The target is a phage tail tube protein from Xanthobacter autotrophicus, possibly just one domain of it. Its binding site is a beta strand alongside a short helix, and the binder is a 94-residue miniprotein whose first strand pairs with the target's strand.

Target sequence: MAKPTTFRGTSLLIKLGDGATPTEAFDFPCGLTTNGLNRSGETNDVTVPDCDDPDAPAWTEREVSTMSWEASGSGILAAESVEVWDDWFSSGIAKNVQVDVGSVGTGRRYTGRALLTSYNITGERGQKVTVEVTISGDGELVAADLT

Starting binder: SKVTINMTRKGNLIKIEIKDEDPKKPTETITIYIYPDGAIKIEENGKFLLELPPQPNVIKEIKVSFKPVPPVLKIDEIIFDKDGLTLTLKRLPN

All structures and binding effects here are computed predictions, so experiments might show something different. Each mutant is compared with the reference, the best design so far, and every substitution is in the binder.

## Met7Phe

Met7, in the binder's first strand, lies against the target's Phe89 and Tyr119 and shares a backbone hydrogen bond with Tyr119. Is Met7Phe bad news for binding? No, the prediction is neutral. The ring keeps these contacts and also reaches the target's Ile121, so this hydrophobic patch seems to accept either side chain. Met7 stays.

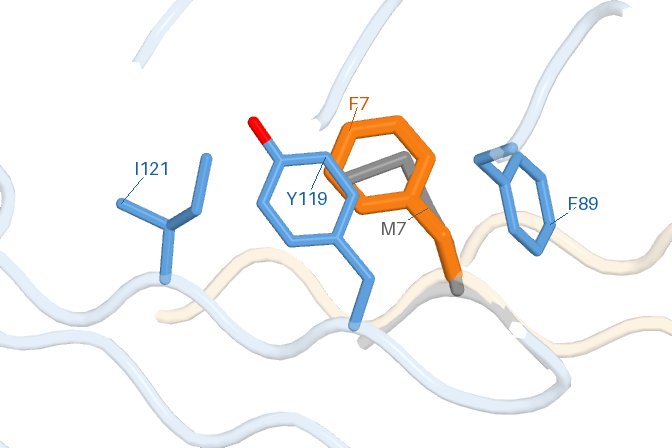
Met7Phe beside the target's Phe89, Tyr119 and Ile121, with the old side chain gray, the new one orange and target residues blue. Dashes in these pictures mark polar contacts in a single prediction; only those that persist from model to model count as bonds in the text.

## Ile5Gln and Phe66Leu

Ile5 pairs its backbone with the target's Ile121, while Phe66, in a loop, rests against the target's Gly123. Would Ile5Gln with Phe66Leu make a stronger or weaker candidate? Weaker, the prediction suggests. The binder cannot be placed reliably, and either substitution could be responsible.

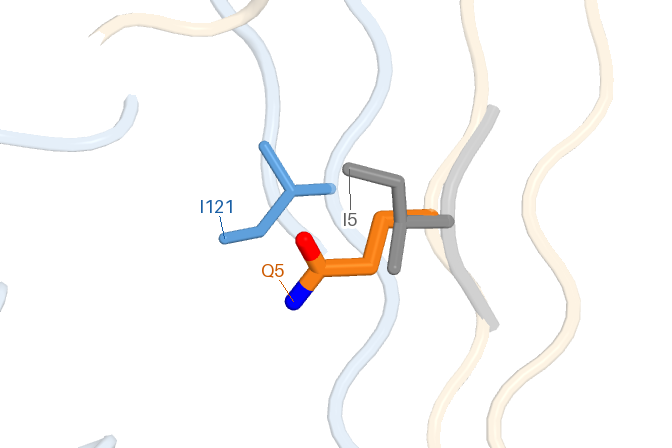
Ile5Gln beside the target's Ile121.

## Arg9Ala and Leu85Phe

Arg9, in the first strand, hydrogen bonds to the backbone of the target's Phe89 and Ser90, leans on Phe89 and Gly92, and pairs with Thr117. Leu85, in the ninth strand, has no consistent target contact. Does Arg9Ala with Leu85Phe strengthen binding? No, predicted binding gets much weaker, and the binder's placement becomes uncertain. Alanine cannot supply arginine's side-chain hydrogen bonds, a plausible cause, though Phe85 may also contribute.

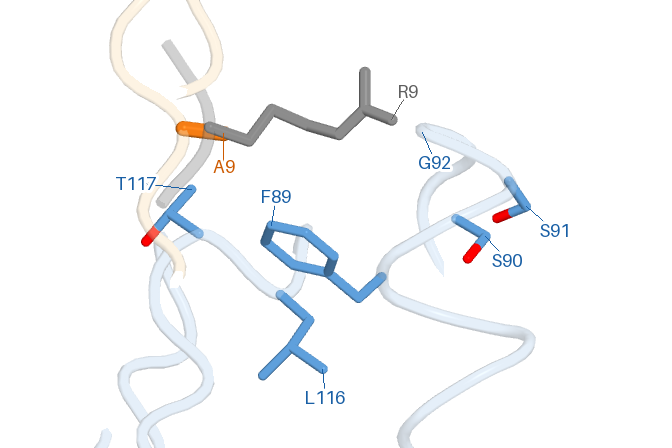
Arg9Ala with the target's Phe89, Ser90, Gly92 and Thr117.

## Lys2Leu

Early in the first strand, Lys2 lies across the target's Thr122 and Glu124. Assume Lys2Leu is introduced: is binding predicted to drop? Yes, it is, and no dependable bound arrangement emerges. A long, positive side chain probably suits these polar and acidic neighbors better than leucine does.

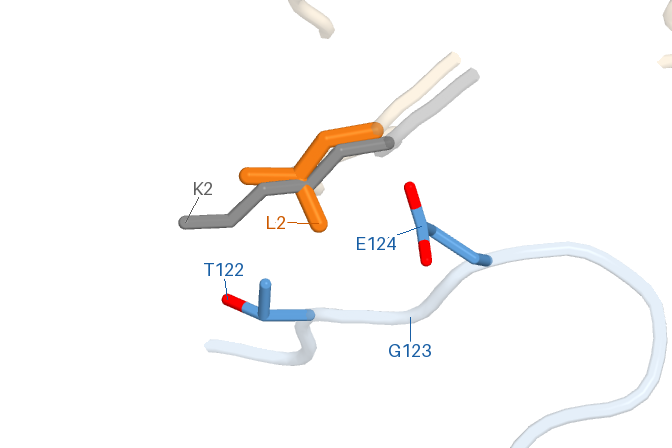
Lys2Leu with the target's Thr122, Gly123 and Glu124.

## Leu50Glu

Leu50 sits in the fifth strand, without lasting contact with the target. How does Leu50Glu look? Promising: predicted binding improves. Glu50 makes no steady contact either, but the binder's Val64 now meets the target's Ile121. The benefit seems indirect, and the contacts do not reveal how it arises. This mutant becomes the reference.

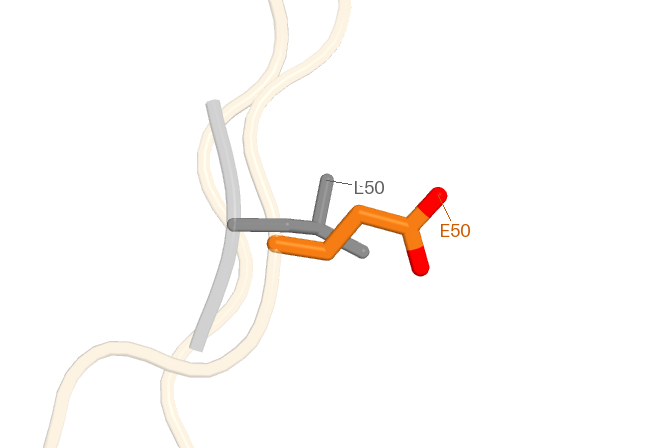
Leu50Glu, with no target residue close enough to draw.

## Lys63Glu

Lys63, in the sixth strand, just grazes Asp86 on the target's helix. Is Lys63Glu bad news? Yes, predicted binding suffers. The binder shifts and Glu63 is left out of contact. Its Ile62 loses both the target's Phe89 and a backbone hydrogen bond to Ser90, and its Val64 leaves Ile121. Repulsion from the acidic helix is a likely explanation.

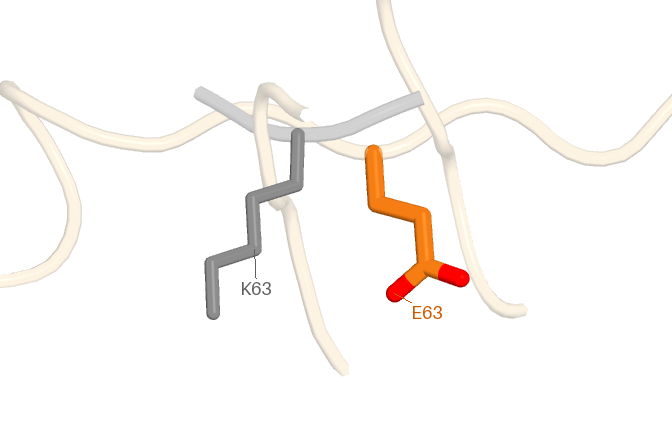
Lys63Glu, with the old binder overlaid on the new pose and no target residue near enough to draw.

## Arg9Met and Glu61Gln

Arg9 bridges the target's strand and the end of its helix, and Glu61, in the sixth strand, brushes the target's Ser90. Would Arg9Met with Glu61Gln be stronger or weaker? Far weaker, by the prediction, with no trustworthy placement. Methionine offers length but cannot donate side-chain hydrogen bonds, which may be the problem, although Gln61 cannot be cleared.

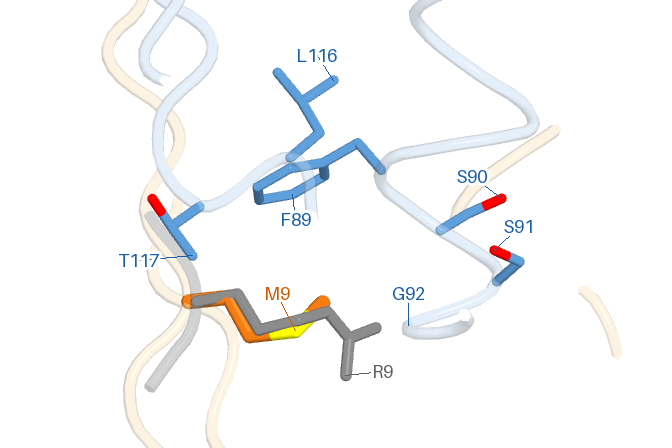
Arg9Met with the target's Phe89, Ser90, Gly92 and Thr117.

## Lys60Tyr

Lys60, also in the sixth strand, makes only glancing contact with the target's Ser90. Does Lys60Tyr strengthen binding? No, modelled binding gets weaker. Tyr60 finds no steady partner and the binder moves, costing Ile62 its hold on the target's Phe89 and Ser90, and Val64 its contact with Ile121. Positive charge may help seat this strand against the acidic helix.

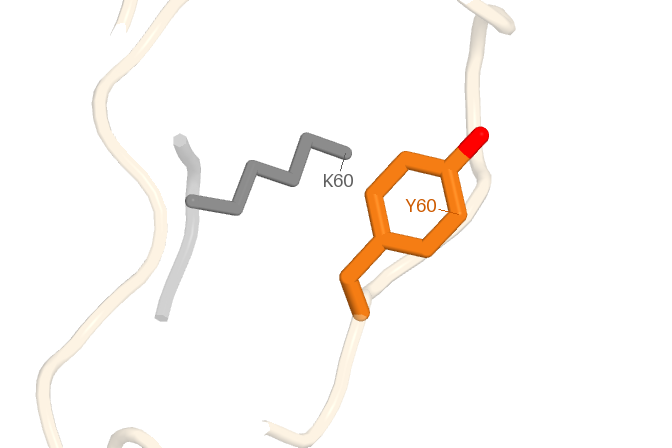
Lys60Tyr, with the old binder overlaid on the new pose and no target residue near enough to draw.

## Ile5Gln alone

Ile5 forms a backbone hydrogen bond with the target's Ile121. With Ile5Gln by itself, is binding predicted to drop? Yes, sharply. The backbone bond survives, but the binder's Ile62 and Val64 lose their contacts with the target's Phe89 and Ile121. A branched, hydrophobic side chain probably supports both the strand and the packing around it in a way polar glutamine cannot.

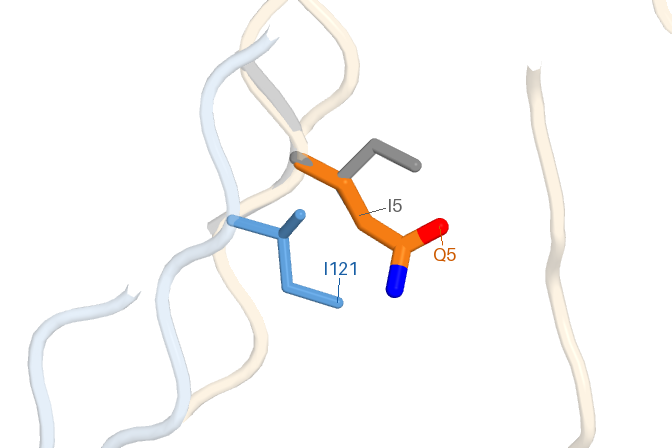
Ile5Gln beside the target's Ile121.

## Ile75Pro

Ile75 lies in a loop and has no regular contact with the target. How does Ile75Pro look? Favorable, with better predicted binding. Pro75 stays off the interface, yet the binder's Phe66 meets the target's Val82, its Asp83 forms a salt bridge with Arg125, and its Leu85 settles against Ile121. Proline restricts the backbone, so it may hold the loop in a helpful shape. This mutant is the new reference.

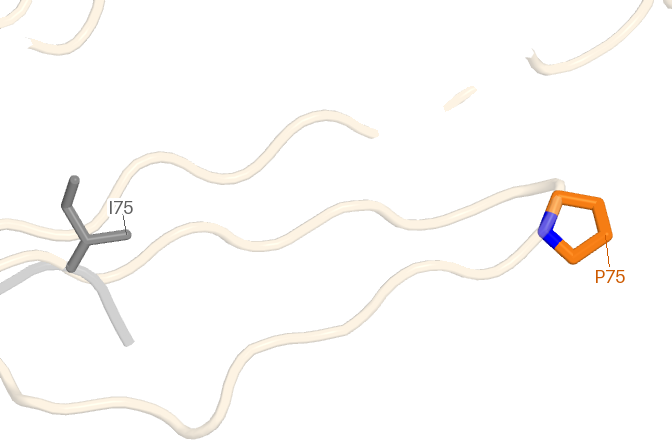
Ile75Pro, with the old binder overlaid on the new pose and no target residue near enough to draw.

## Val3Met and Ile14Leu

Val3 pairs with the target's Gly123, and Ile14, in the second strand, touches the target's Phe89. Is Val3Met with Ile14Leu bad news? Yes, binding is expected to suffer. Both contacts persist, and the binder's Ser1 even gains a backbone hydrogen bond to the target's Arg125, so contacts do not explain the decline. Both substitutions remove beta branching, which generally favors strands, but their effects cannot be separated.

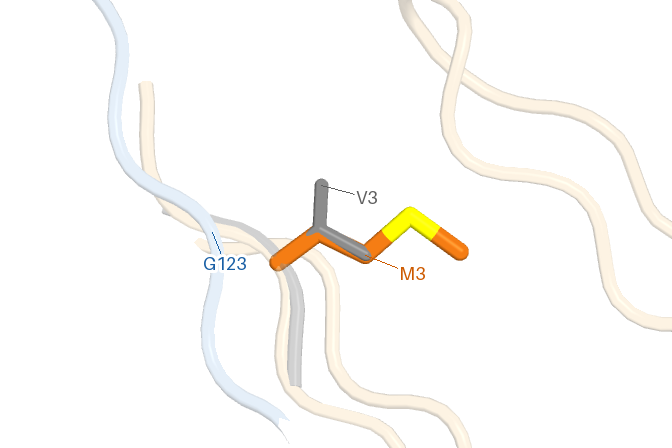
Val3Met beside the target's Gly123.

## Pro70Lys

Pro70 is a loop residue with no steady partner on the target. Would Pro70Lys be a stronger or weaker candidate? Neither; it is predicted to be about equivalent. Lys70 also stays clear of the target, which may be why the change matters little. Pro70 is kept.

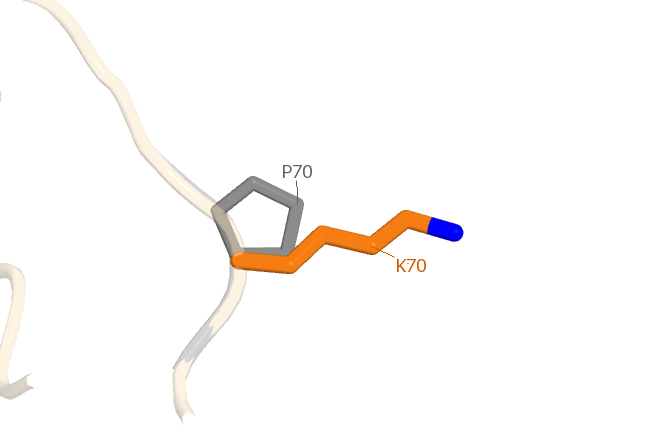
Pro70Lys, with no target residue close enough to draw.

## Glu61Lys and Leu73Ile

Glu61 skims the target's Ser90, while Leu73, in the seventh strand, makes no lasting target contact. Does Glu61Lys with Leu73Ile strengthen binding? Yes, in the prediction it does. Lys61 lightly touches the target's Asp87 as well as Ser90, and Ile73 remains off the interface. The gain comes even though the binder's Asn6 and Phe66 lose contact with the target's Asn120 and Val82.

Reversing the charge beside an acidic helix is an appealing explanation, but isoleucine could also steady its strand, so neither gets sole credit. Both are carried into the new reference.

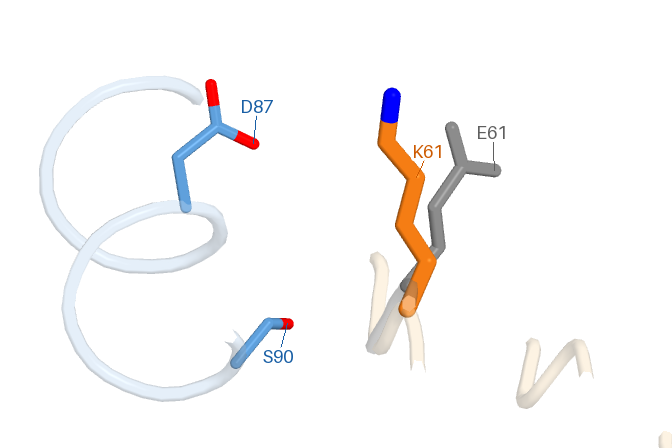
Glu61Lys with the target's Asp87 and Ser90.

## Ile5Ser and Arg9Ala

Ile5 pairs with the target's Ile121, and Arg9 links the target's Thr117 to its Phe89 and Ser90. Assume Ile5Ser and Arg9Ala are introduced: is binding predicted to drop? Yes, steeply, and the binder has no reliable placement. Losing hydrophobic bulk at one position and side-chain hydrogen bonds at the other could each contribute.

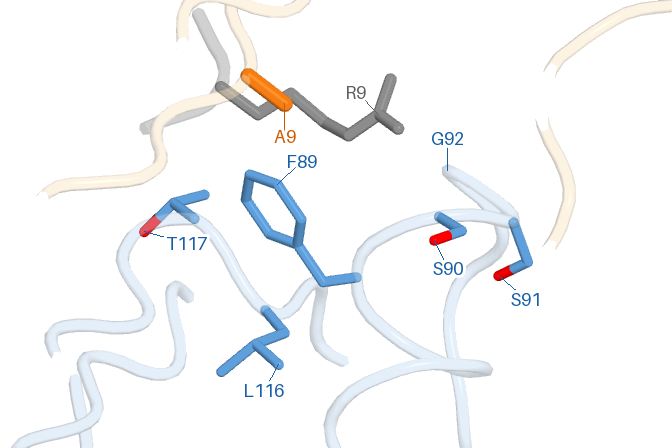
Arg9Ala with the target's Phe89, Ser90, Gly92 and Thr117.

## Ile62Val

Ile62, in the sixth strand, rests against the target's Phe89 and makes a backbone hydrogen bond to Ser90. How does Ile62Val look? Very poor: predicted binding deteriorates badly. Val62 instead touches the target's Ile121 and bonds through the backbone to Asp86, while the binder's Asn6 regains Asn120. Valine is only one carbon smaller, but that carbon may be what keeps this strand seated against Phe89.

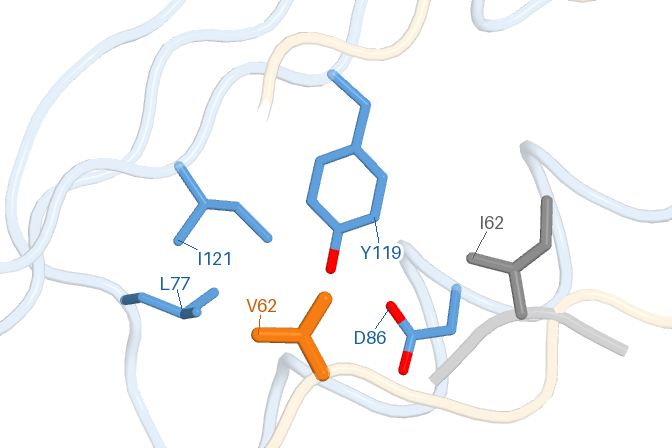
Ile62Val with the target's Leu77, Asp86, Tyr119 and Ile121, the old binder overlaid on the new pose.

## Leu85Trp

In the current reference, Leu85 nestles against the target's Ile121. Is Leu85Trp bad news? Yes, predicted binding suffers greatly. Trp85 holds no steady target contact, and the binder's Val64 loses a backbone hydrogen bond to the target's Asp86. New contacts from the binder's Asn6 to Asn120 and Met7 to Ile121 do not compensate. The space probably fits leucine better than a bulky ring, consistent with the earlier mutant carrying Phe85.

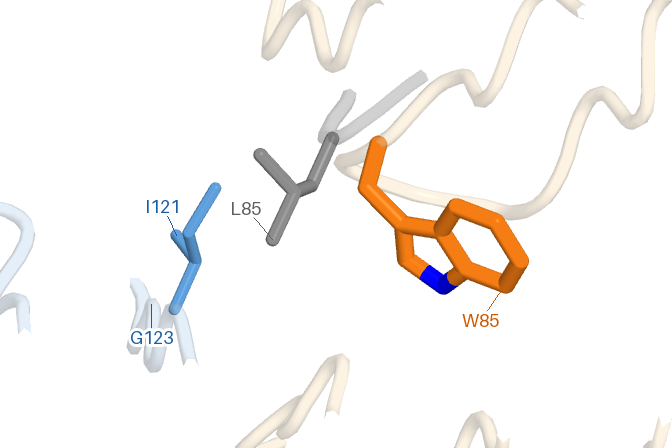
Leu85Trp with the target's Ile121 and Gly123.

## Ser1Asp

Ser1, at the binder's tip, brushes the target's Gly123, Glu124 and Arg125. Would Ser1Asp be stronger or weaker? Neither, as modelled. Aspartate keeps the same faint contacts, and this end may be too loosely engaged for its charge to matter. Ser1 stays.

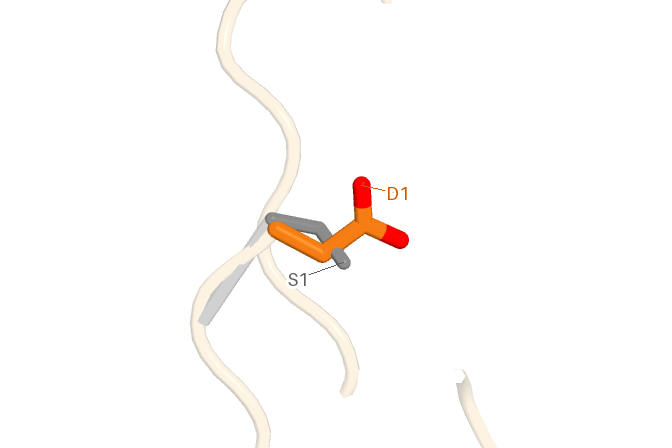
Ser1Asp, with no target residue close enough to draw.

## Ser1Arg and Arg9Tyr

Ser1 lies lightly against the target's Gly123, Glu124 and Arg125, while Arg9 hydrogen bonds to the backbone of its Phe89 and Ser90. Does Ser1Arg with Arg9Tyr strengthen binding? No, predicted binding stays about the same, and the reference stands.

Arg1 gains a backbone hydrogen bond with the target's Arg125 but brings like charges together, and the binder's Asn6 again touches Asn120. Tyr9 hydrogen bonds to the backbone of the target's Phe89 and Gly92, lies against both and Thr117, and preserves the strand pairing. Tyrosine seems able to do arginine's job as a large hydrogen bond donor, though the two substitutions could be offsetting each other.

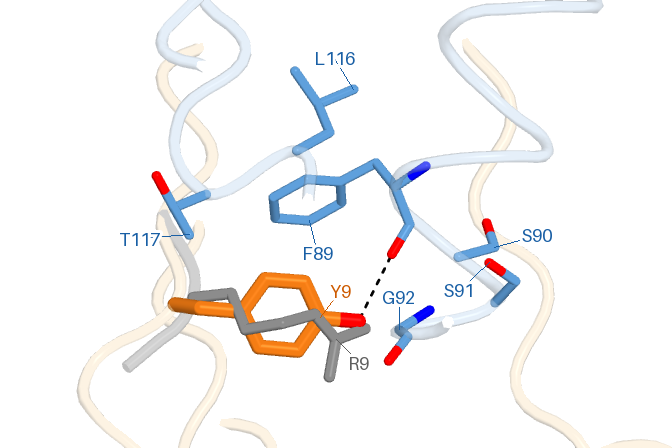
Arg9Tyr with the target's Phe89, Ser90, Gly92 and Thr117.

## What this target wants

The best design carries Leu50Glu, Glu61Lys, Leu73Ile and Ile75Pro. It is predicted to bind far better than the starting binder, with a confidently modelled interface.

Final binder: SKVTINMTRKGNLIKIEIKDEDPKKPTETITIYIYPDGAIKIEENGKFLEELPPQPNVIKKIKVSFKPVPPVIKPDEIIFDKDGLTLTLKRLPN

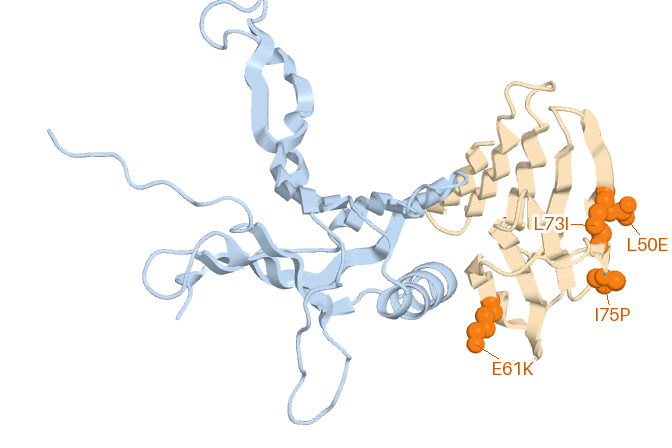
The final complex, with the target pale blue, the binder pale orange and side chains that differ from the start shown as orange spheres.

The predictions favor a binder strand whose positions 3, 5, 7 and 9 pair with the target's Gly123, Ile121, Tyr119 and Thr117. Along it, they prefer lysine at 2, isoleucine at 5, and methionine or phenylalanine at 7. Position 9 appears to want a large side chain that can hydrogen bond to the backbone at the end of the target's helix, either arginine or possibly tyrosine.

Beside that strand, the binder's Ile14 and Ile62 cover the target's Phe89, its Val64 and Leu85 cover Ile121, its Phe66 meets Val129, and its Asp83 forms a salt bridge with Arg125. Lysines at 60 and 63, and perhaps 61, suit the acidic helix. Away from the interface, Glu50 and Pro75 seem to help indirectly.

The predictions argue against a hydrophobic replacement for Lys2, a polar residue at 5, a smaller one at 62, a bulky ring at 85, and negative charge facing the helix.